# Nanobody variants against a streptococcal DUF1934 protein

The target is a DUF1934 domain-containing protein from Streptococcus.

Target sequence: MKMQIRIKNHIQLDGHTELIDQVYDTDWTQKGDFHYLLYKNEEGEKVVLKFHDKELVMTRFSEPKSIMRFISQGQALVGIHTPVGLQQFVTDTSFYKVDFTQQVLQLHYQLKTVDREQIFASYEMEISWG

Starting nanobody sequence: DVQLVESGGGLVQPGGSLRLSCAASGRSFSIYDMGWFRQAPGKEREFIGAIIRVSGSTYYALSEKGRFTISRDNSKNTLYLQMNSLRPEDTAVYYCAAVDILGFPDSPPKTYWGQGTLVTVSS

Predicted complex (target, then binder):
Amino acid sequence: MKMQIRIKNHIQLDGHTELIDQVYDTDWTQKGDFHYLLYKNEEGEKVVLKFHDKELVMTRFSEPKSIMRFISQGQALVGIHTPVGLQQFVTDTSFYKVDFTQQVLQLHYQLKTVDREQIFASYEMEISWG
Amino acid sequence: DVQLVESGGGLVQPGGSLRLSCAASGRSFSIYDMGWFRQAPGKEREFIGAIIRVSGSTYYALSEKGRFTISRDNSKNTLYLQMNSLRPEDTAVYYCAAVDILGFPDSPPKTYWGQGTLVTVSS
């Protein structure tokens, strides 16, 4: 089934705000309680969003592969591969809501250092498909 | 986007010291992880070390073993590489890099590179 995905992300860092607003062609499928959205990003890499009402897993098929997990009211470890090494963070997801009728997933999260002493940035993400 | 310009390269004798600068423009580089790399003729680009935005911590490739120090001056938007006890095998083009992970996971990490500055250590 072919449709579009729109990803909006309001990013806050040290009083600065950035907006990501991207639209891609996507394929949607469902297996049990899990929903899948597949698209290619601006770099031409495959991205798979796997989600249900309490968790989103975002897999970007880069080399090496990148996996980011958002757990409603929870935390998850994430590694980000960069030329200056693997940078480890924790996602801390404070708000997570899926509306399957409106086809919108909303989440608010922070990326924190692994020791949770510092916040790298705060994010308000909205994913819509249709 | 950020633009990076390295300077301070040149000819230096073995055992000498040199300080490289990387001036950033277009955006404040305080929002990036910053690193130094080098590339000797016929070799792959090699990581030297980095300063991490969030922690302010520096870390270095094991091969550098205390000879090189990375620092930054946010007021001048400038990254430094202090190189001591230079050896002929340190001869290379030295590059600074700025790594933007702010848009992750929506966007892959982006790396901005300078044009490089040549360091020649004559034996």
């Amino acid at each position: 089934m072919k449709m579009q995905i729109r990803i909006k992300n309001h990013i806050q860092l040290d009083g600065h705000t950035e907006l990501i607003d991207q639209v891609y062609d996507t394929d949607w499928t469902q297996k049990g309680d899990f929903h899948y959205l597949l698209y290619k990003n601006e770099e031409g890499e495959k991205v798979v969003l796997k989600f249900h009402d309490k968790e989103l897993v975002m897999t970007r098929f880069s080399e090496p592969k990148s996996i980011m997990r958002f757990i409603s009211q929870g935390q998850a470890l994430v590694g980000i591969h960069t030329p200056v090494g693997l940078q480890q963070f924790v996602t801390d997801t404070s708000f997570y809501k899926v509306d399957f009728t409106q086809q919108v997933l909303q989440l608010h999260y922070q990326l924190k250092t692994v020791d949770r002493e510092q916040i790298f940035a705060s994010y308000e993400m909205e994913i819509s498909w249709g | 986007d950020v633009q990076l310009v390295e300077s301070g390269g040149g000819l230096v004798q073995p055992g000498g010291s040199l300080r490289l600068s990387c001036a950033a423009s277009g955006r404040s580089f305080s929002i990036y992880d910053m690193g130094w790399f080098r590339q000797a003729p016929g070799k792959e680009r090699e990581f030297i070390g980095a300063i991490i935005r969030v922690s302010g911590s520096t870390y270095y490739a094991l091969s550098e073993k205390g000879r090189f120090t990375i620092s930054r001056d946010n007021s001048k938007n400038t990254l430094y590489l202090q190189m001591n006890s230079l050896r002929p095998e340190d001869t290379a083009v030295y590059y600074c890099a700025a790594v933007d992970i702010l848009g992750f996971p929506d966007s892959p990490p982006k790396t901005y590179w300078g044009q490089g500055t040549l360091v020649t250590v004559s034996s």

All structures and effects on binding described here are computed, not measured.

## CDR1, CDR2 and the middle of CDR3

S55D, in CDR2 of the binder (numbered sequentially along the chain), is predicted to be neutral. Serine and aspartate both only graze target Gln118, so the added charge seems to have little to act on. The starting sequence remains the parent, the best design so far and the basis for the next.

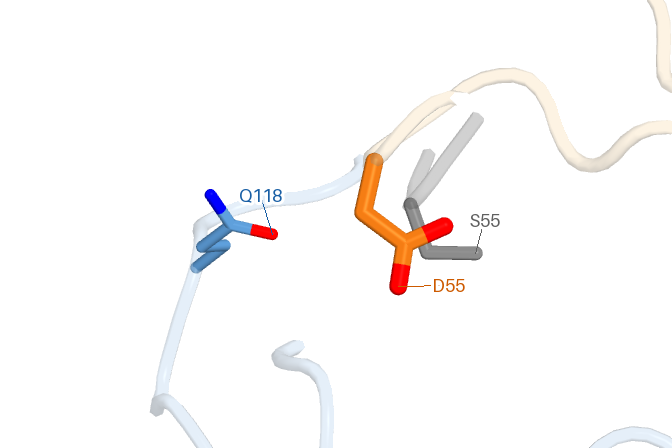
S55D beside target Gln118, with the old side chain in gray, the new one in orange and the target in blue. Each close-up shows one of several predicted models, with close polar atoms joined by dashes; the text counts only contacts that most of the models share.

Combining I31F in CDR1 with P105K and P108Y in CDR3 is expected to reduce affinity. In the parent, binder Ile31 rests on target Leu13, Pro105 on target Met58, Met68 and Met125, and Pro108 on target Glu43 and Arg60. A charged lysine would plausibly suit the methionine patch poorly, but the variant cannot be placed reliably on the target, so its contacts offer no explanation.

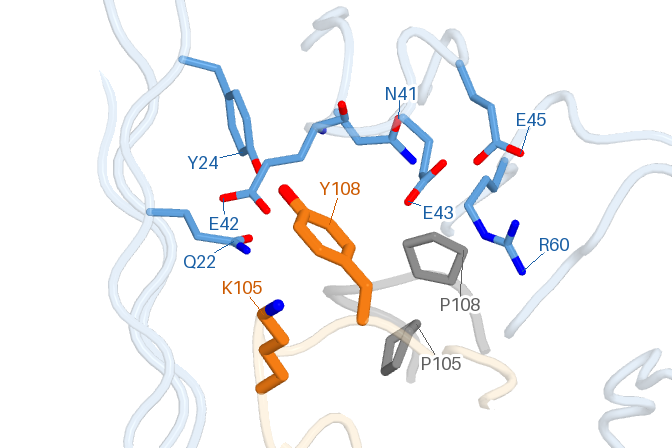
P105K and P108Y overlaid on the parent's pose, near target Gln22, Tyr24, Glu43 and Arg60.

A design carrying I31L in CDR1 with I52F and S55D in CDR2 ranks better. Binder Leu31 keeps the contact with target Leu13 and also reaches His16, while Phe52 lies against target Gln87, which isoleucine hardly reached. Since S55D alone is neutral, the gain probably comes from added packing at position 31, 52 or both. All three replacements are carried forward.

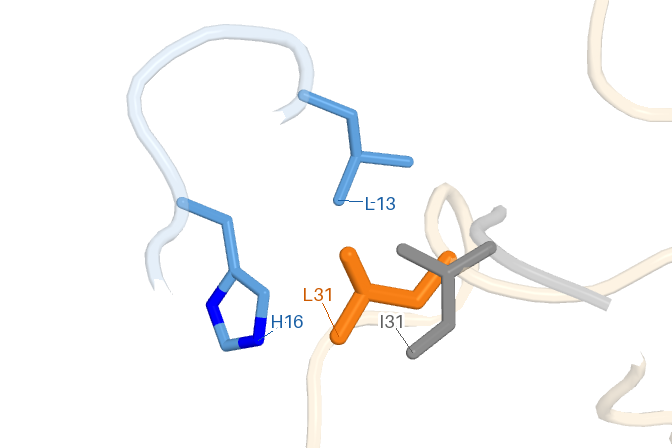
I31L with target Leu13 and His16.

With S107P in CDR3, predicted affinity increases greatly. Serine only skims target Ile20 and Gln22, whereas proline settles onto Ile20. Its neighbors adjust: binder Pro105 gains a backbone hydrogen bond to target Arg60 and contact with Ser66, while binder Asp106 leaves target Asn9 and Ile20. Proline restricts the backbone and may hold the loop in a shape that fits this surface. This design becomes the parent.

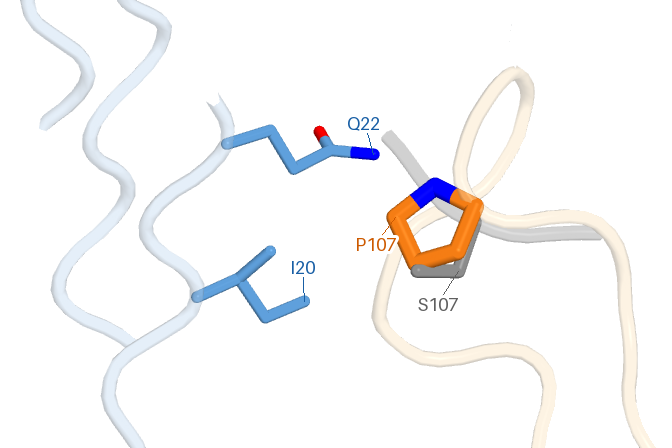
S107P with target Ile20 and Gln22.

## The CDR1 edge and the CDR3 loop

Together, R27I and S30M in CDR1 and T111L in CDR3 are predicted to be strongly deleterious. The salt bridge from binder Arg27 to target Glu18 disappears, and neither Ile27 nor Met30 finds a stable partner. Leu111 covers target Pro83 as threonine did. The lost charge pair is a likely contributor, although the replacements are not separated.

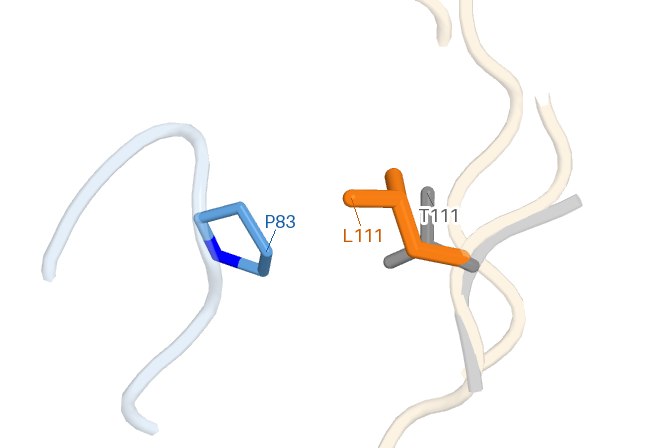
T111L beside target Pro83.

P107D ranks far worse than the parent. Aspartate forms a hydrogen bond with target Gln22 but gives up the packing against Ile20, and binder Pro105 loses its backbone bond to target Arg60 and its contact with Ser66. This largely reverses the rearrangement seen with S107P, suggesting that loop shape matters more here than an extra polar contact.

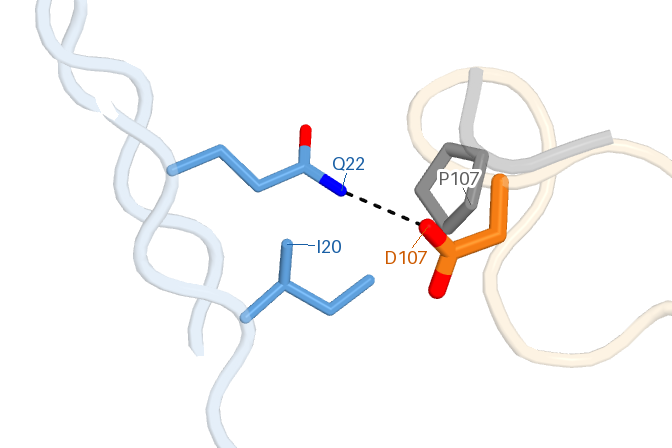
P107D with target Ile20 and Gln22.

Predicted affinity decreases when F104V, P105F and D106T are combined in CDR3. The smaller Val104 retains target Met68 and Ile80 but no longer reaches Ser66 or Val78. Thr106 keeps a hydrogen bond to target Tyr39 and lacks those that aspartate made to Gln22 and Asn41. Phe105 spreads further over the strands bearing target Met58 and Met68, yet this broader contact brings no net benefit.

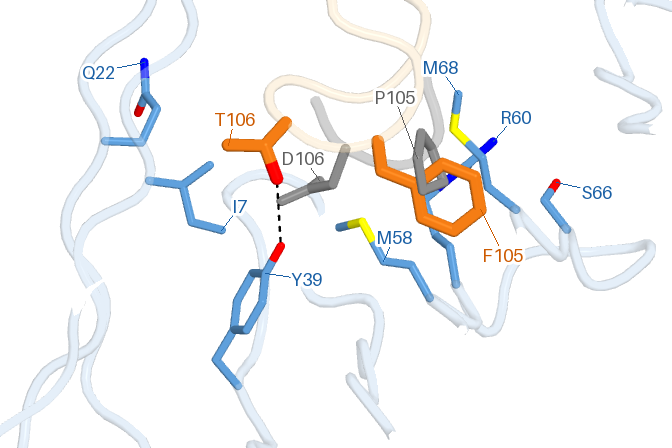
D106T and P105F among target Gln22, Tyr39, Met58, Arg60 and Met68.

On its own, D106N is predicted to be deleterious. The parent's Asp106 hydrogen-bonds to target Gln22, Tyr39 and Asn41 and lies against Val47 and Arg60. Asparagine keeps the bonds to Gln22 and Tyr39 but shifts toward target Ile7 and Tyr24, and the backbone bond from binder Pro105 to target Arg60 is lost. Removing the charge should ease repulsion from target Glu43, but aspartate's fit near Asn41 and Arg60 appears to be worth more.

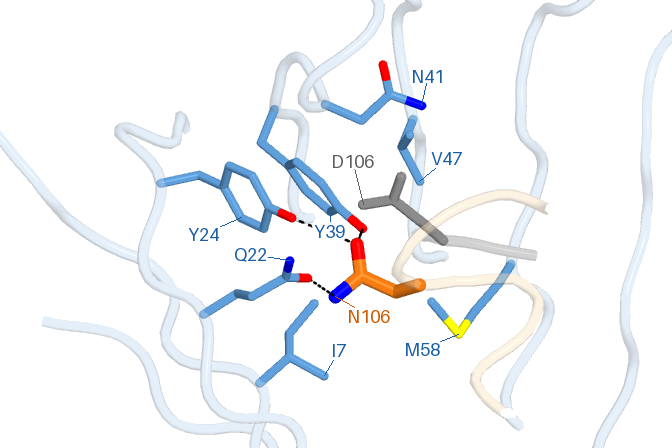
D106N among target Ile7, Gln22, Tyr24, Tyr39 and Asn41.

## The binder's arginines and CDR3 positions 104 to 108

R53N and D55R in CDR2, joined by P108S, are expected to reduce affinity sharply. Binder Arg53 lies across target Leu13 and Phe120, pairs with Asp14 and bonds to the Phe120 backbone; the short asparagine merely brushes Leu13. Arg55 gains contact with target Gln118, and Ser108 hydrogen-bonds to target Arg60 but leaves Glu43. Either the lost reach at 53 or a looser backbone at 108 could contribute.

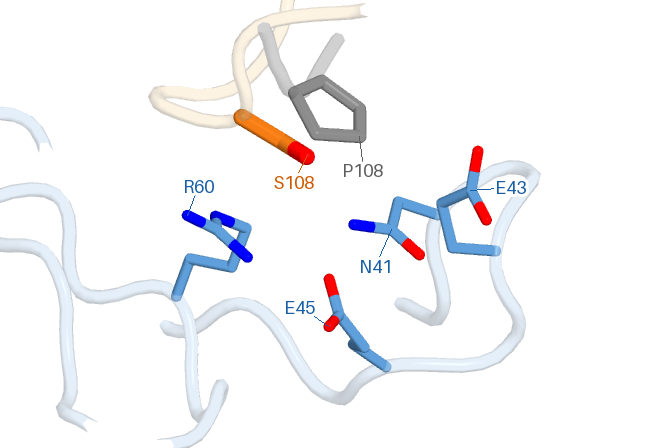
P108S with target Asn41, Glu43, Glu45 and Arg60.

The design with R27N, R53W and D106T ranks far worse. The salt bridges to target Glu18 and Asp14 both vanish, although Trp53 still covers target Leu13 and Phe120. Thr106 touches only target Ile7, with none of aspartate's hydrogen bonds. Polar contacts are thus lost in every CDR, and the cost cannot be assigned to one replacement.

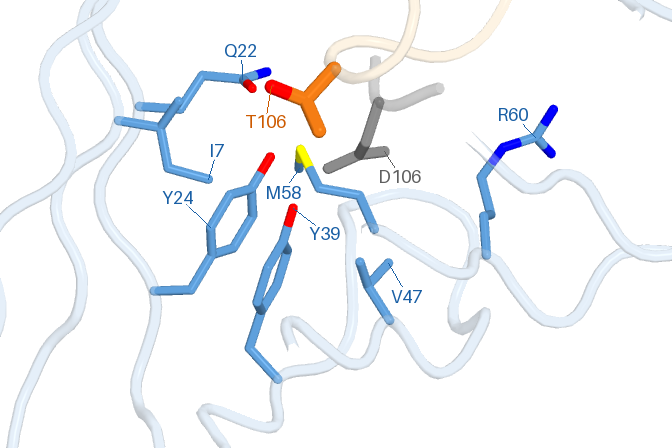
D106T among target Ile7, Gln22, Tyr39 and Arg60.

With P107Q, predicted affinity decreases steeply. Glutamine still contacts target Ile20 and adds Gln22, but binder Pro105 loses its backbone bond to target Arg60, and Asp106 its bond to target Gln22. Touching Ile20 therefore seems insufficient, which supports a role for the proline ring in shaping the loop.

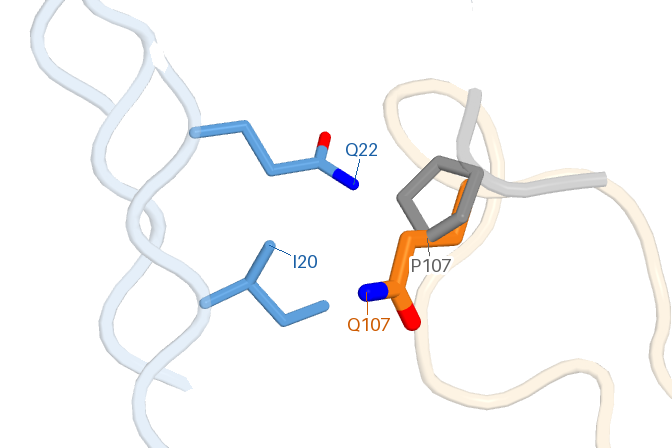
P107Q with target Ile20 and Gln22.

The combination of R27P, F104G and P107L is predicted to be highly deleterious. Pro27 cannot pair with target Glu18, and Gly104 removes the aromatic ring that sat against target Ser66, Met68, Val78 and Ile80. Leu107 maintains contact with target Ile20, but the binder's backbone bonds to target Tyr123 and Arg60 are lost. Adding a glycine while removing a proline may leave CDR3 too flexible.

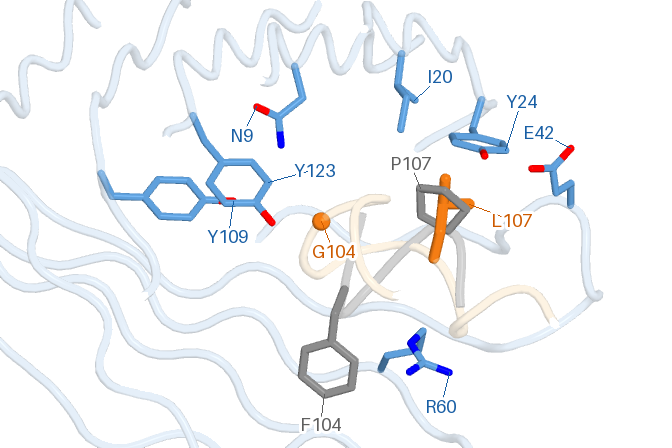
F104G and P107L with target Asn9, Ile20, Glu42, Tyr109 and Tyr123.

V54I in CDR2, together with F104V and D106N, leaves predicted affinity essentially unchanged, and the parent is retained. Ile54 stays on target Phe120 and trades Thr113 for Gln118. Val104 keeps target Met68 and Ile80 and adds a backbone hydrogen bond to target Tyr109, while Asn106 makes the same contacts as it does alone. Because D106N by itself is deleterious, one or both of its companions presumably compensate.

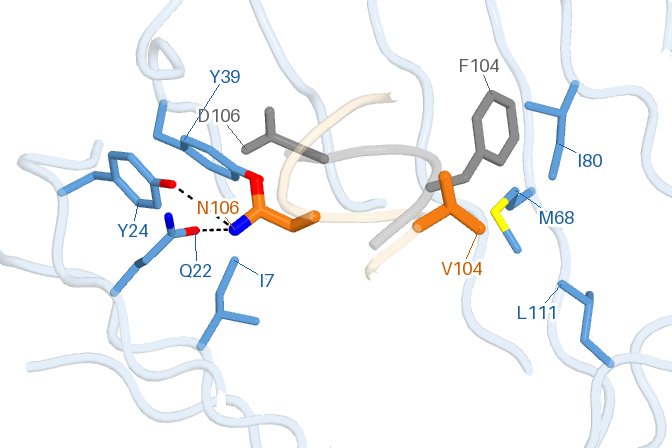
D106N and F104V among target Gln22, Tyr24, Tyr39, Met68 and Ile80.

The single replacement P108Y is expected to reduce affinity greatly. Proline fits against target Glu43 and Arg60, whereas tyrosine makes only glancing contact with Arg60. Binder Phe104 and Pro105 also leave target Ser66, and the Pro105 backbone bond breaks. The site appears to suit a compact, constrained residue better than a bulky aromatic one.

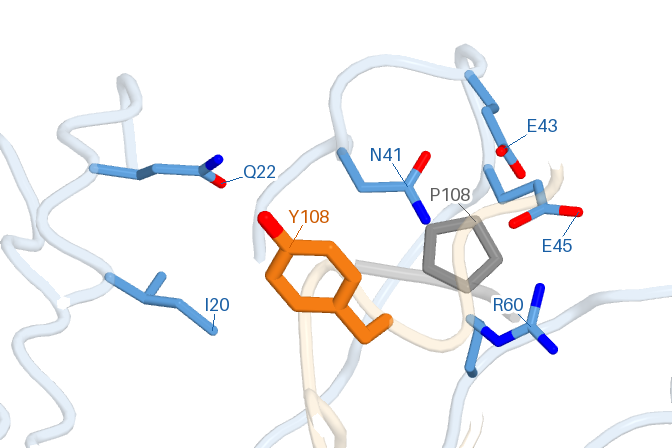
P108Y near target Asn41, Glu43, Glu45 and Arg60.

## The hydrophobic surface around target Phe120

I101Q in CDR3 ranks worse. Isoleucine sits in a nonpolar cluster formed by target Ile80, Phe89 and Phe120. Glutamine keeps only Phe120 from that cluster and hydrogen-bonds to target Gln87, while neighboring binder Leu102 loses target Ile11. The new bond apparently does not repay the lost hydrophobic packing.

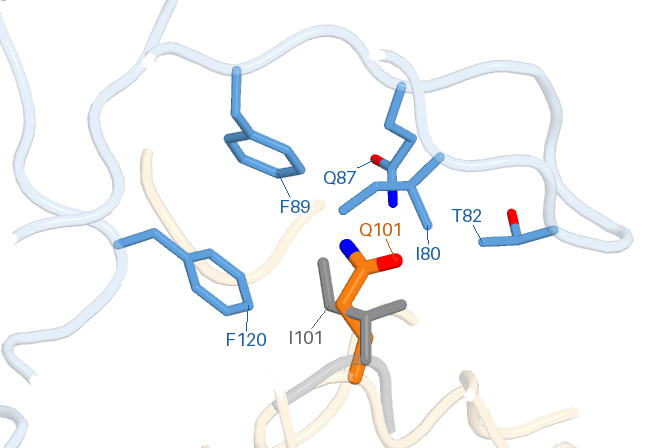
I101Q among target Ile80, Gln87, Phe89 and Phe120.

When A50W in CDR2 accompanies L102I and P108D, predicted affinity decreases by a large margin. Trp50 adds target Pro83 to alanine's contact with Val84, but the nanobody shifts, and binder Phe37 and Val99 lose Val84. Ile102 keeps leucine's nonpolar partners without the backbone bond to target Tyr123, and Asp108 scarcely meets target Arg60. Crowding at 50 and an acid placed near target Glu43 are both plausible causes.

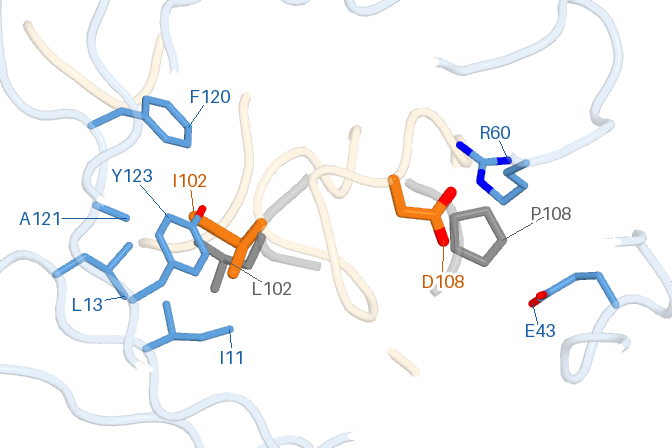
L102I and P108D with target Ile11, Leu13, Glu43, Arg60, Phe120 and Tyr123.

R53M is predicted to be neutral and is not carried forward. Methionine preserves the packing against target Leu13 and Phe120 while giving up the Asp14 salt bridge and the bond to the Phe120 backbone. Arginine may therefore contribute mainly through its long aliphatic stem. Tryptophan also kept this packing, so that design's poor rank may stem from its other replacements.

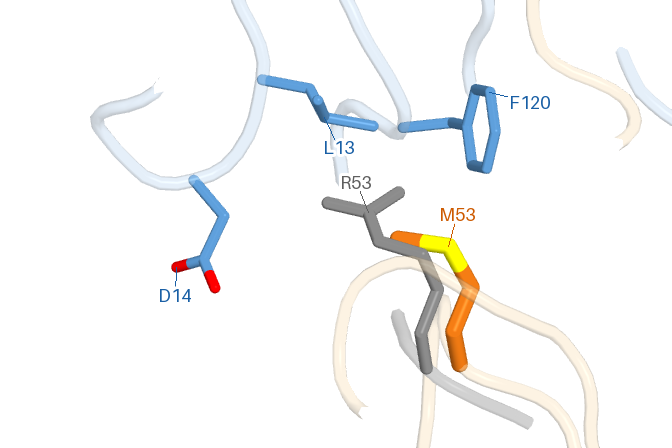
R53M with target Leu13, Asp14 and Phe120.

## The interface as a whole

The best design carries I31L, I52F, S55D and S107P. It ranks far better than the starting nanobody, and its interface is modelled with confidence.

Final sequence: DVQLVESGGGLVQPGGSLRLSCAASGRSFSLYDMGWFRQAPGKEREFIGAIFRVDGSTYYALSEKGRFTISRDNSKNTLYLQMNSLRPEDTAVYYCAAVDILGFPDPPPKTYWGQGTLVTVSS

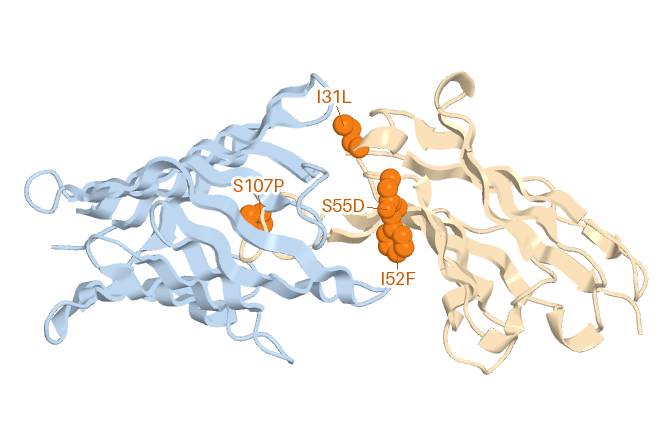
The final complex, with the target in pale blue, the binder in pale orange and the side chains that differ from the start as orange spheres.

The predictions favor a constrained CDR3 lying across the target's strands. Single replacements give the clearest evidence: proline is preferred at 107 against target Ile20 and at 108 against target Glu43 and Arg60, aspartate at 106 among target Gln22, Tyr39 and Asn41, and hydrophobic isoleucine at 101 against target Ile80, Phe89 and Phe120. Binder Leu102, Phe104 and Pro105 supply further nonpolar contact, although they are varied only in combinations, and valine at 104 is tolerated in one of them.

Outside CDR3, the favored design pairs Leu31 with Phe52 and keeps Arg27 opposite target Glu18 and a small Ala50 against target Val84, all preferences inferred from combined replacements. Position 53 accepts arginine or methionine, both long enough to cover target Leu13 and Phe120, and position 55 accepts serine or aspartate. The predictions disfavor removing the CDR3 prolines, placing a bulky ring at 108, and trading nonpolar packing for a hydrogen bond at 101 or 107.